Scientist: The target is a DUF3791 domain-containing protein from Prevotellaceae, possibly just one domain of it. Its site is mostly helical, and the binder is an antibody Fv.

Target sequence: MFSVKDIAEYIVALIAAFANYYQMTEVEAYRYLSSHGAIKVAHDFYDVMHTQSFDDMVQSMASYCRRNGGSL

Starting design: VH: QVQLVQSGAEVKKPGSSVKVSCKASGGDFDDFAISWVRQAPGQGLEYLGEVLLVLDNANYNKKFKGRVTITADKSTSTAYMELSSLRSEDTAVYYCARIDARTSGRYYATEYWGQGTMVTVSS VL: DVVMTQSPLSLPVTLGQPASISCRSSQSLSKYSGDTYLNWFQQRPGQSPRRLIYKASIRASGVPDRFSGSGSGTDFTLKISRVEAEDVGVYYCMQMVQFPRTFGQGTKLEIK

How do they meet?

Colleague: Every structure here is predicted, and every binding verdict comes from scoring those models, with nothing measured. Numbering is sequential along each chain, not an antibody scheme.

Heavy-chain L52, V54 and L55 in CDR-H2 cover a hydrophobic patch formed by target V41, F45, V48, M49 and Y64. CDR-H3 meets target D44, CDR-L1 lies against the acidic target D6 and E9, and CDR-L3 hydrogen-bonds to target H50 and T51. This is our initial working design.

Scientist: What happens with heavy-chain L55W and light-chain Y32K?

Colleague: Predicted affinity falls. Tryptophan keeps leucine's contacts and also reaches target A38, M61 and R67. In CDR-L1, however, lysine loses tyrosine's contacts with target K5, D6 and E9, and neighboring light-chain S33 stops bonding to D6. Either substitution could be responsible, and neither is kept.

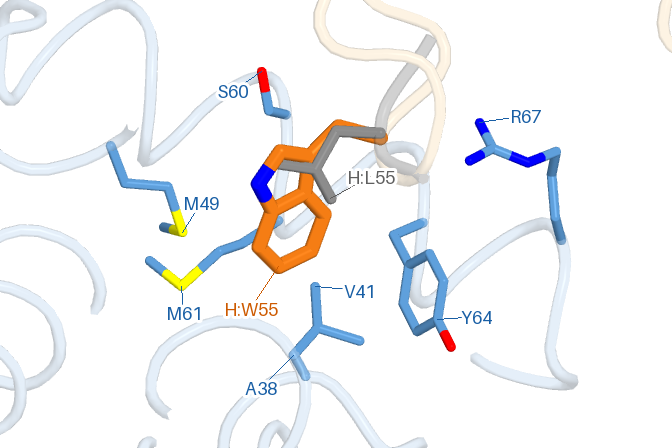
Heavy-chain L55W, with the old side chain gray, the new one orange, and target residues including A38, M49 and M61 blue. The close-ups each come from a single predicted structure, whose polar contacts are dashed; the text follows the consensus of the predictions, so the two can differ.

Scientist: How about heavy-chain N57G with T103N?

Colleague: Predicted affinity is essentially unchanged, so the working design stays. Glycine gives up the hydrogen bond to target S60. In CDR-H3, asparagine trades threonine's contacts with target F2 and I7 for added bonds to the backbone of target Y46 and D47. The gains and losses may cancel.

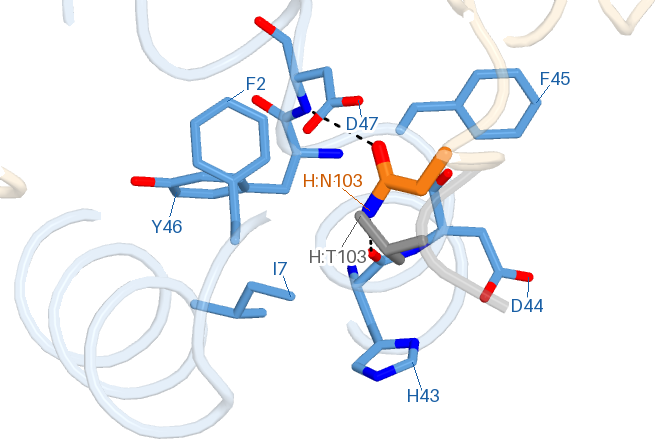
Heavy-chain T103N with target F2, I7 and H43 through D47.

Scientist: And heavy-chain L55W with light-chain F99L?

Colleague: That variant is far inferior by the score and is dropped. Tryptophan again adds target M61, but CDR-L3 loses the backbone hydrogen bond between position 99 and target T51, and the binder shifts. Phenylalanine may help position that backbone, although the tryptophan could also drive the shift.

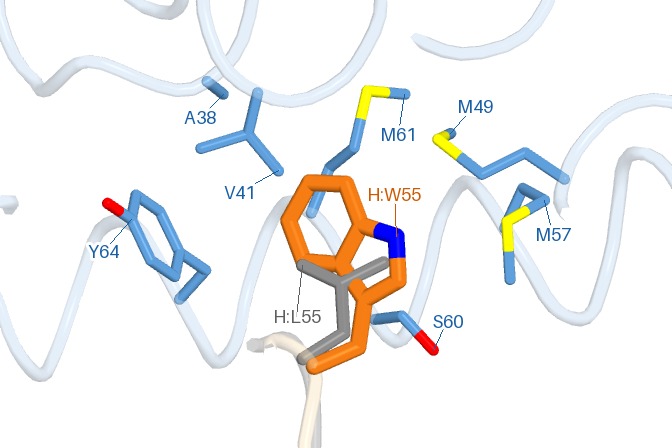
Heavy-chain L55W among target V41, M49, M61 and Y64.

Scientist: What do heavy-chain L52I and R102K do?

Colleague: Predicted affinity rises, and both enter the working design. Isoleucine keeps target V48 but leaves F45. Lysine gives up arginine's salt bridge with target D44, instead bonding to it backbone to backbone and resting against D44 and F45. The close approach to positively charged target K40 disappears, and light-chain R101 gains a salt bridge with target D47. Better charge placement may help, but neither substitution is tested alone.

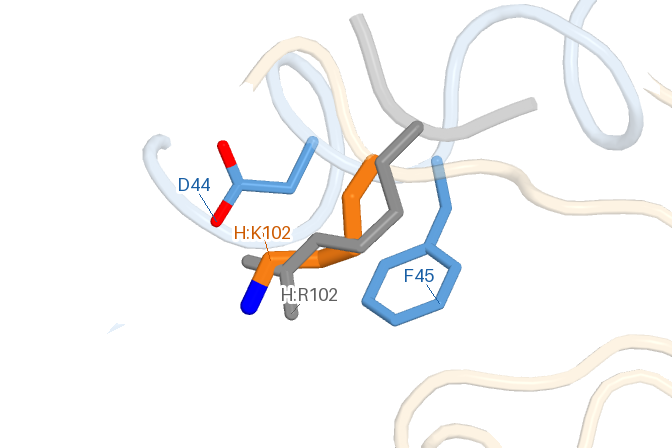
Heavy-chain R102K beside target D44 and F45.

Scientist: What about heavy-chain L55Y and light-chain Y32I?

Colleague: Predicted affinity decreases sharply, so both are discarded. The new tyrosine leaves target V41 and Y64 for M57 and M61, the isoleucine finds no lasting contact, and the binder shifts. Disturbing both the hydrophobic patch and the CDR-L1 contacts plausibly explains the loss.

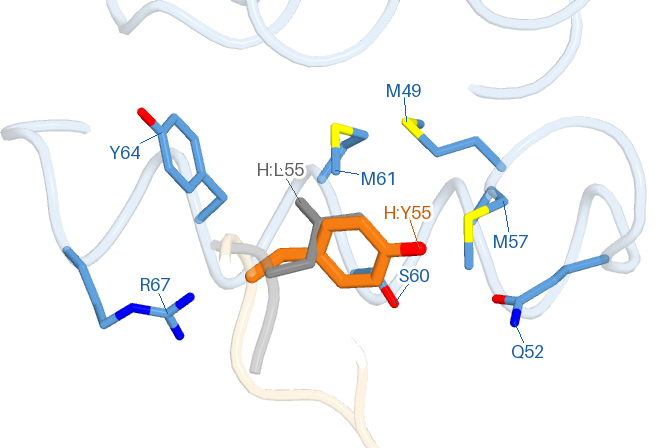
Heavy-chain L55Y with target M49, M57, S60 and M61.

Scientist: And heavy-chain A101K with light-chain D35S?

Colleague: This pair is superior by the score and joins the working design. Serine replaces a negative charge near target D6 with a hydrogen bond to it, probably relieving repulsion. In CDR-H3, lysine keeps alanine's contact with target F45 and adds D44, though it sits near the like-charged target K40. Either or both may contribute.

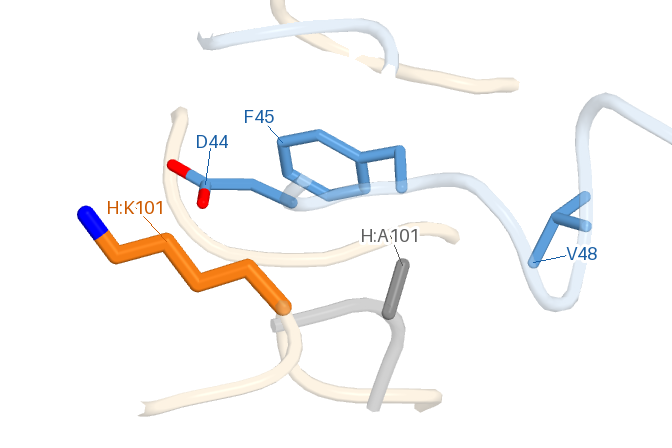
Heavy-chain A101K near target D44, F45 and V48.

Scientist: How do heavy-chain N57D and G105S fare?

Colleague: Predicted affinity decreases, and neither is retained. Aspartate keeps the hydrogen bond to target S60 but loses the one to Q52, as does heavy-chain N59 with its own Q52 bond. Position 105 has no stable contact before or after. A negative charge may be unwelcome near target D56.

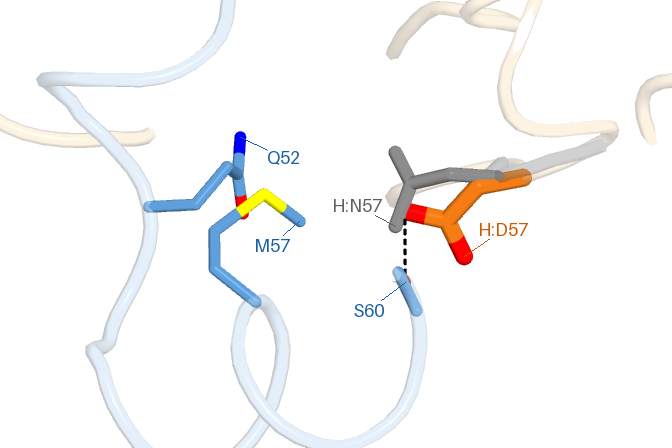
Heavy-chain N57D with target Q52, M57 and S60.

Scientist: What about heavy-chain N57S with Y107D?

Colleague: Predicted affinity holds level, and the working design stands. Aspartate at 107 gives up tyrosine's contact with target F2. Serine at 57 keeps target S60 and loses Q52, just as aspartate does there, which suggests that this lost bond alone does not explain the previous decline.

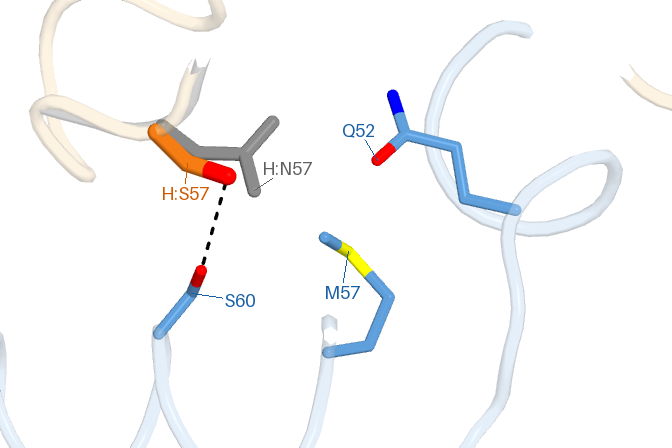
Heavy-chain N57S beside target Q52, M57 and S60.

Scientist: And heavy-chain V54M with light-chain K55H?

Colleague: They roughly tie with the working design by the score and are not adopted. Methionine preserves valine's contacts with target F45, Y64 and R67 and adds V41, so the patch seems to accept a longer hydrophobic side chain here. In CDR-L2, histidine loses only a glancing contact with target S3.

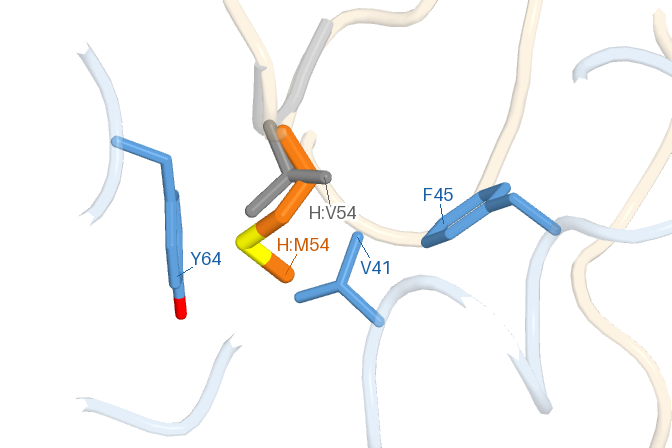
Heavy-chain V54M with target V41, F45 and Y64.

Scientist: What comes of heavy-chain Y107S and light-chain Y32F?

Colleague: Predicted affinity hardly moves, so neither is carried forward. Serine loses target F2. Phenylalanine keeps tyrosine's contacts with target D6, E9, Y10 and Y46 and adds H50, suggesting that the ring matters more than its hydroxyl.

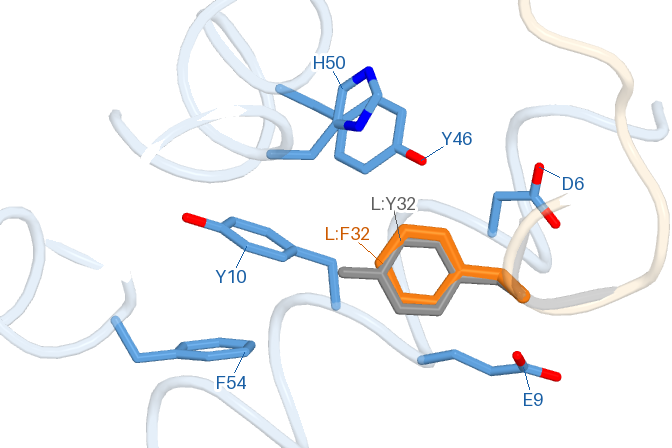
Light-chain Y32F among target D6, E9, Y10, Y46 and H50.

Scientist: How about heavy-chain L55W with R106V?

Colleague: Predicted affinity falls, and the pair is set aside. Tryptophan gains target A38, S60 and M61 but loses leucine's backbone bond to R67. Position 106 has no lasting target contact either way, so the bulky ring is the likelier cause. Touching more of the target need not mean fitting it better.

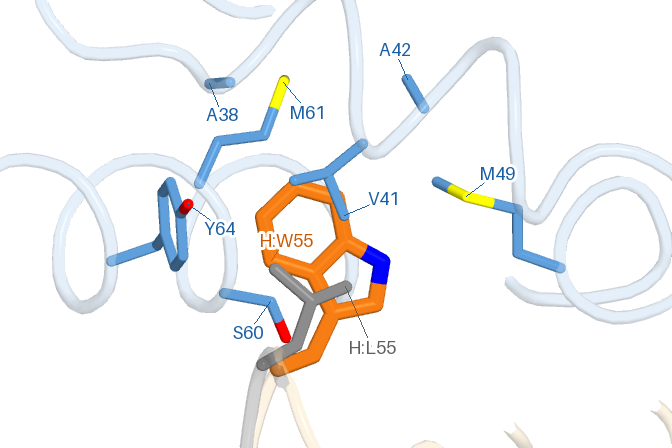
Heavy-chain L55W with target A38, V41, M49, M61 and Y64.

Scientist: What if heavy-chain K101A and K102R restore the starting residues there?

Colleague: The result is inferior by the score, so both lysines stay. Alanine loses target D44 and F45. Arginine regains its D44 salt bridge but approaches target K40, and it forfeits lysine's D47 salt bridge, S3 hydrogen bond and D44 backbone bond. This supports the lysines as a pair without separating their roles.

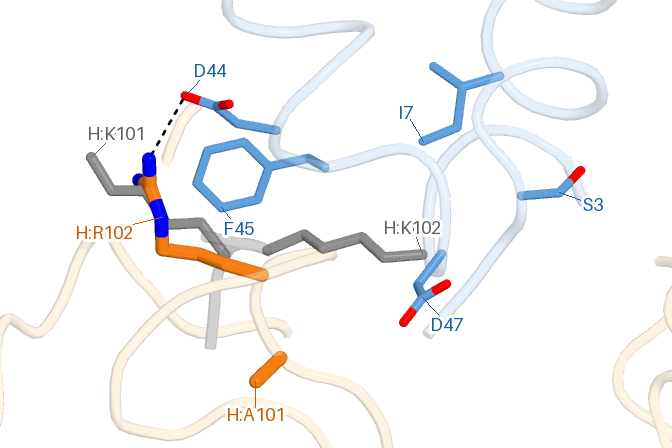
Heavy-chain K101A and K102R with target S3, D44, F45 and D47.

Scientist: And heavy-chain I52H with light-chain G34R?

Colleague: Predicted affinity falls steeply, and both are rejected. The binder adopts a different pose, with histidine at target D56, M57 and S60, away from isoleucine's partners F45, V48 and M49. Arginine loses glycine's faint contact with target D6. A polar ring may suit the hydrophobic patch poorly, though replacing glycine could also distort CDR-L1.

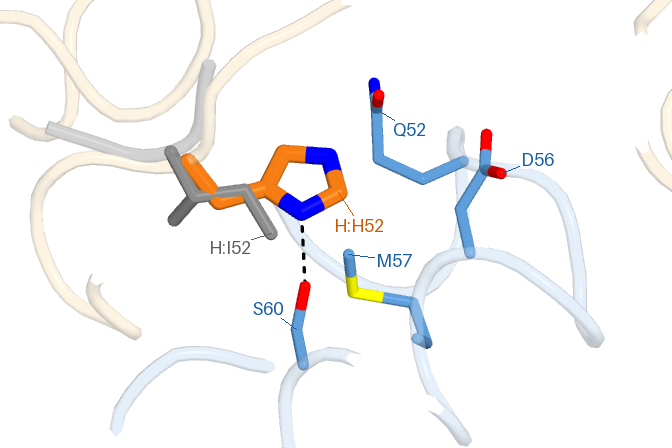
Heavy-chain I52H near target Q52, D56, M57 and S60, with the old binder laid onto the new pose.

Scientist: What do heavy-chain D56M and R106Y give?

Colleague: There is no clear change in predicted affinity, and the working design remains. Methionine turns a marginal CDR-H2 contact with target R67 into a fuller one, while position 106 still finds no stable partner.

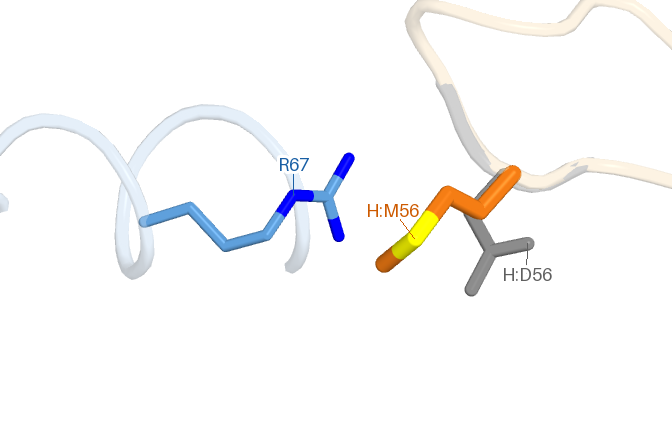
Heavy-chain D56M beside target R67.

Scientist: How about heavy-chain N57Y and T103R?

Colleague: Predicted affinity increases, and the working design takes both. Tyrosine keeps the hydrogen bond to target Q52, exchanges the S60 bond for one to D56, and lies against Q52, D56 and M57. Some neighboring hydrophobic contacts are lost. Position 103 has no persistent contact before or after, so tyrosine is the more visible explanation, but arginine's contribution cannot be excluded.

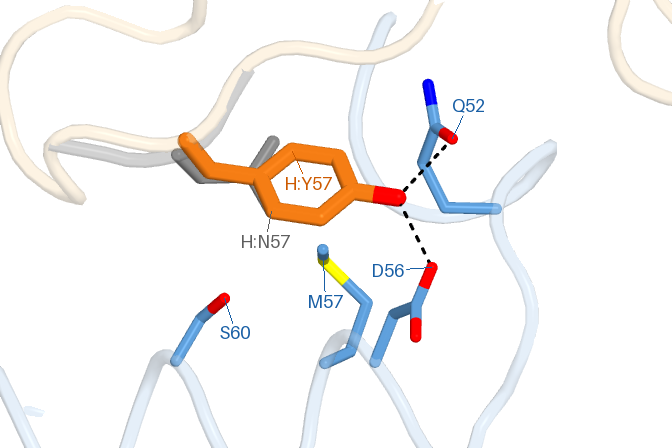
Heavy-chain N57Y with target Q52, D56, M57 and S60.

Scientist: And heavy-chain Y57D with light-chain K31L?

Colleague: By the score, that variant is far inferior, and it is not kept. Aspartate reaches target S60 but abandons Q52, D56 and M57. In CDR-L1, leucine loses lysine's hydrogen bonds to target H50. Both losses probably matter, and aspartate may again be repelled by target D56.

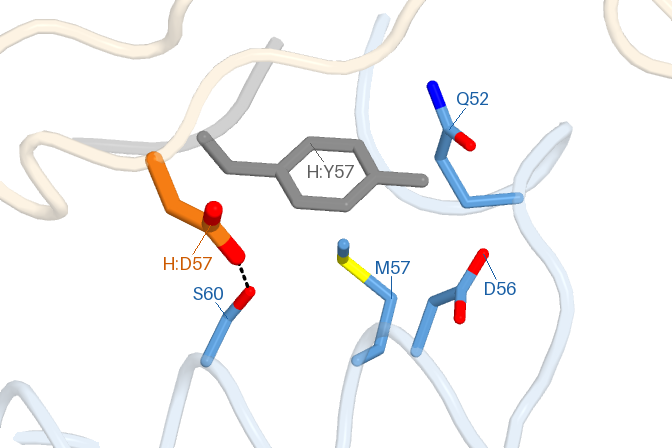
Heavy-chain Y57D near target Q52, D56, M57 and S60.

Scientist: What happens with heavy-chain L55N and light-chain V97I?

Colleague: Predicted affinity decreases greatly, leaving the working design as it is. Asparagine bonds to target S60 and touches M61, but loses leucine's contacts with V41, M49 and M57. Position 97 in CDR-L3 only grazes target H50 and T51 either way, so lost hydrophobic contact is the likelier cause.

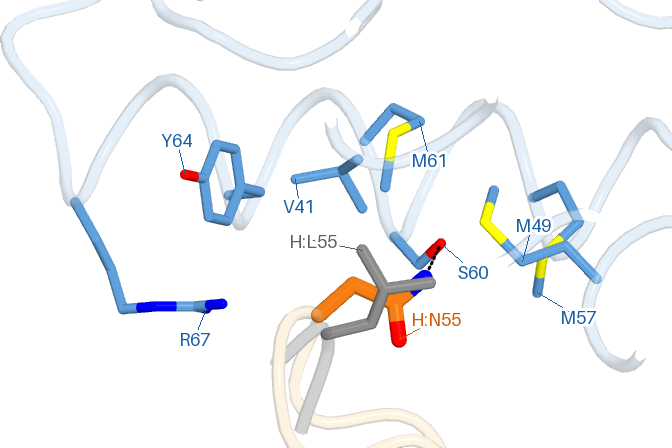
Heavy-chain L55N among target V41, M49, M57, S60 and M61.

Scientist: Which design is best overall?

Colleague: The one carrying heavy-chain L52I, N57Y, A101K, R102K and T103R, plus light-chain D35S. It is far superior to the start by the score, and its interface is predicted with confidence.

Final design: VH: QVQLVQSGAEVKKPGSSVKVSCKASGGDFDDFAISWVRQAPGQGLEYLGEVILVLDYANYNKKFKGRVTITADKSTSTAYMELSSLRSEDTAVYYCARIDKKRSGRYYATEYWGQGTMVTVSS VL: DVVMTQSPLSLPVTLGQPASISCRSSQSLSKYSGSTYLNWFQQRPGQSPRRLIYKASIRASGVPDRFSGSGSGTDFTLKISRVEAEDVGVYYCMQMVQFPRTFGQGTKLEIK

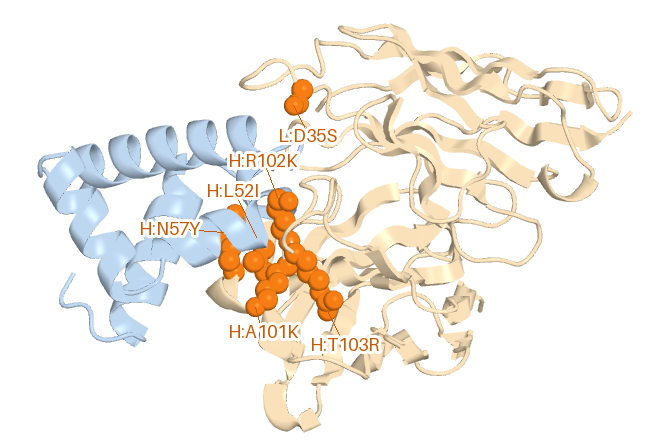
The whole final complex, with the target pale blue, the binder pale orange, and side chains that differ from the start as orange spheres.

Scientist: So what does this target want from a binder?

Colleague: Because the substitutions come in pairs, individual preferences are inferences. The predictions favor hydrophobic side chains of moderate size over target V41, F45, V48 and M49: isoleucine at heavy-chain 52, valine or methionine at 54, and leucine at 55. They also favor tyrosine at heavy-chain 57 against target Q52 and D56, and lysines at heavy-chain 101 and 102 beside target D44.

On the light-chain side, they favor lysine at 31 bonding to target H50, an aromatic ring at 32, a small neutral hydrogen-bonding residue at 35 facing target D6, and phenylalanine at 99 with its backbone paired to target T51.

They disfavor aspartate at heavy-chain 57 or light-chain 35, both near target acids, along with polar residues at heavy-chain 52 or 55 and bulky aromatics at heavy-chain 55.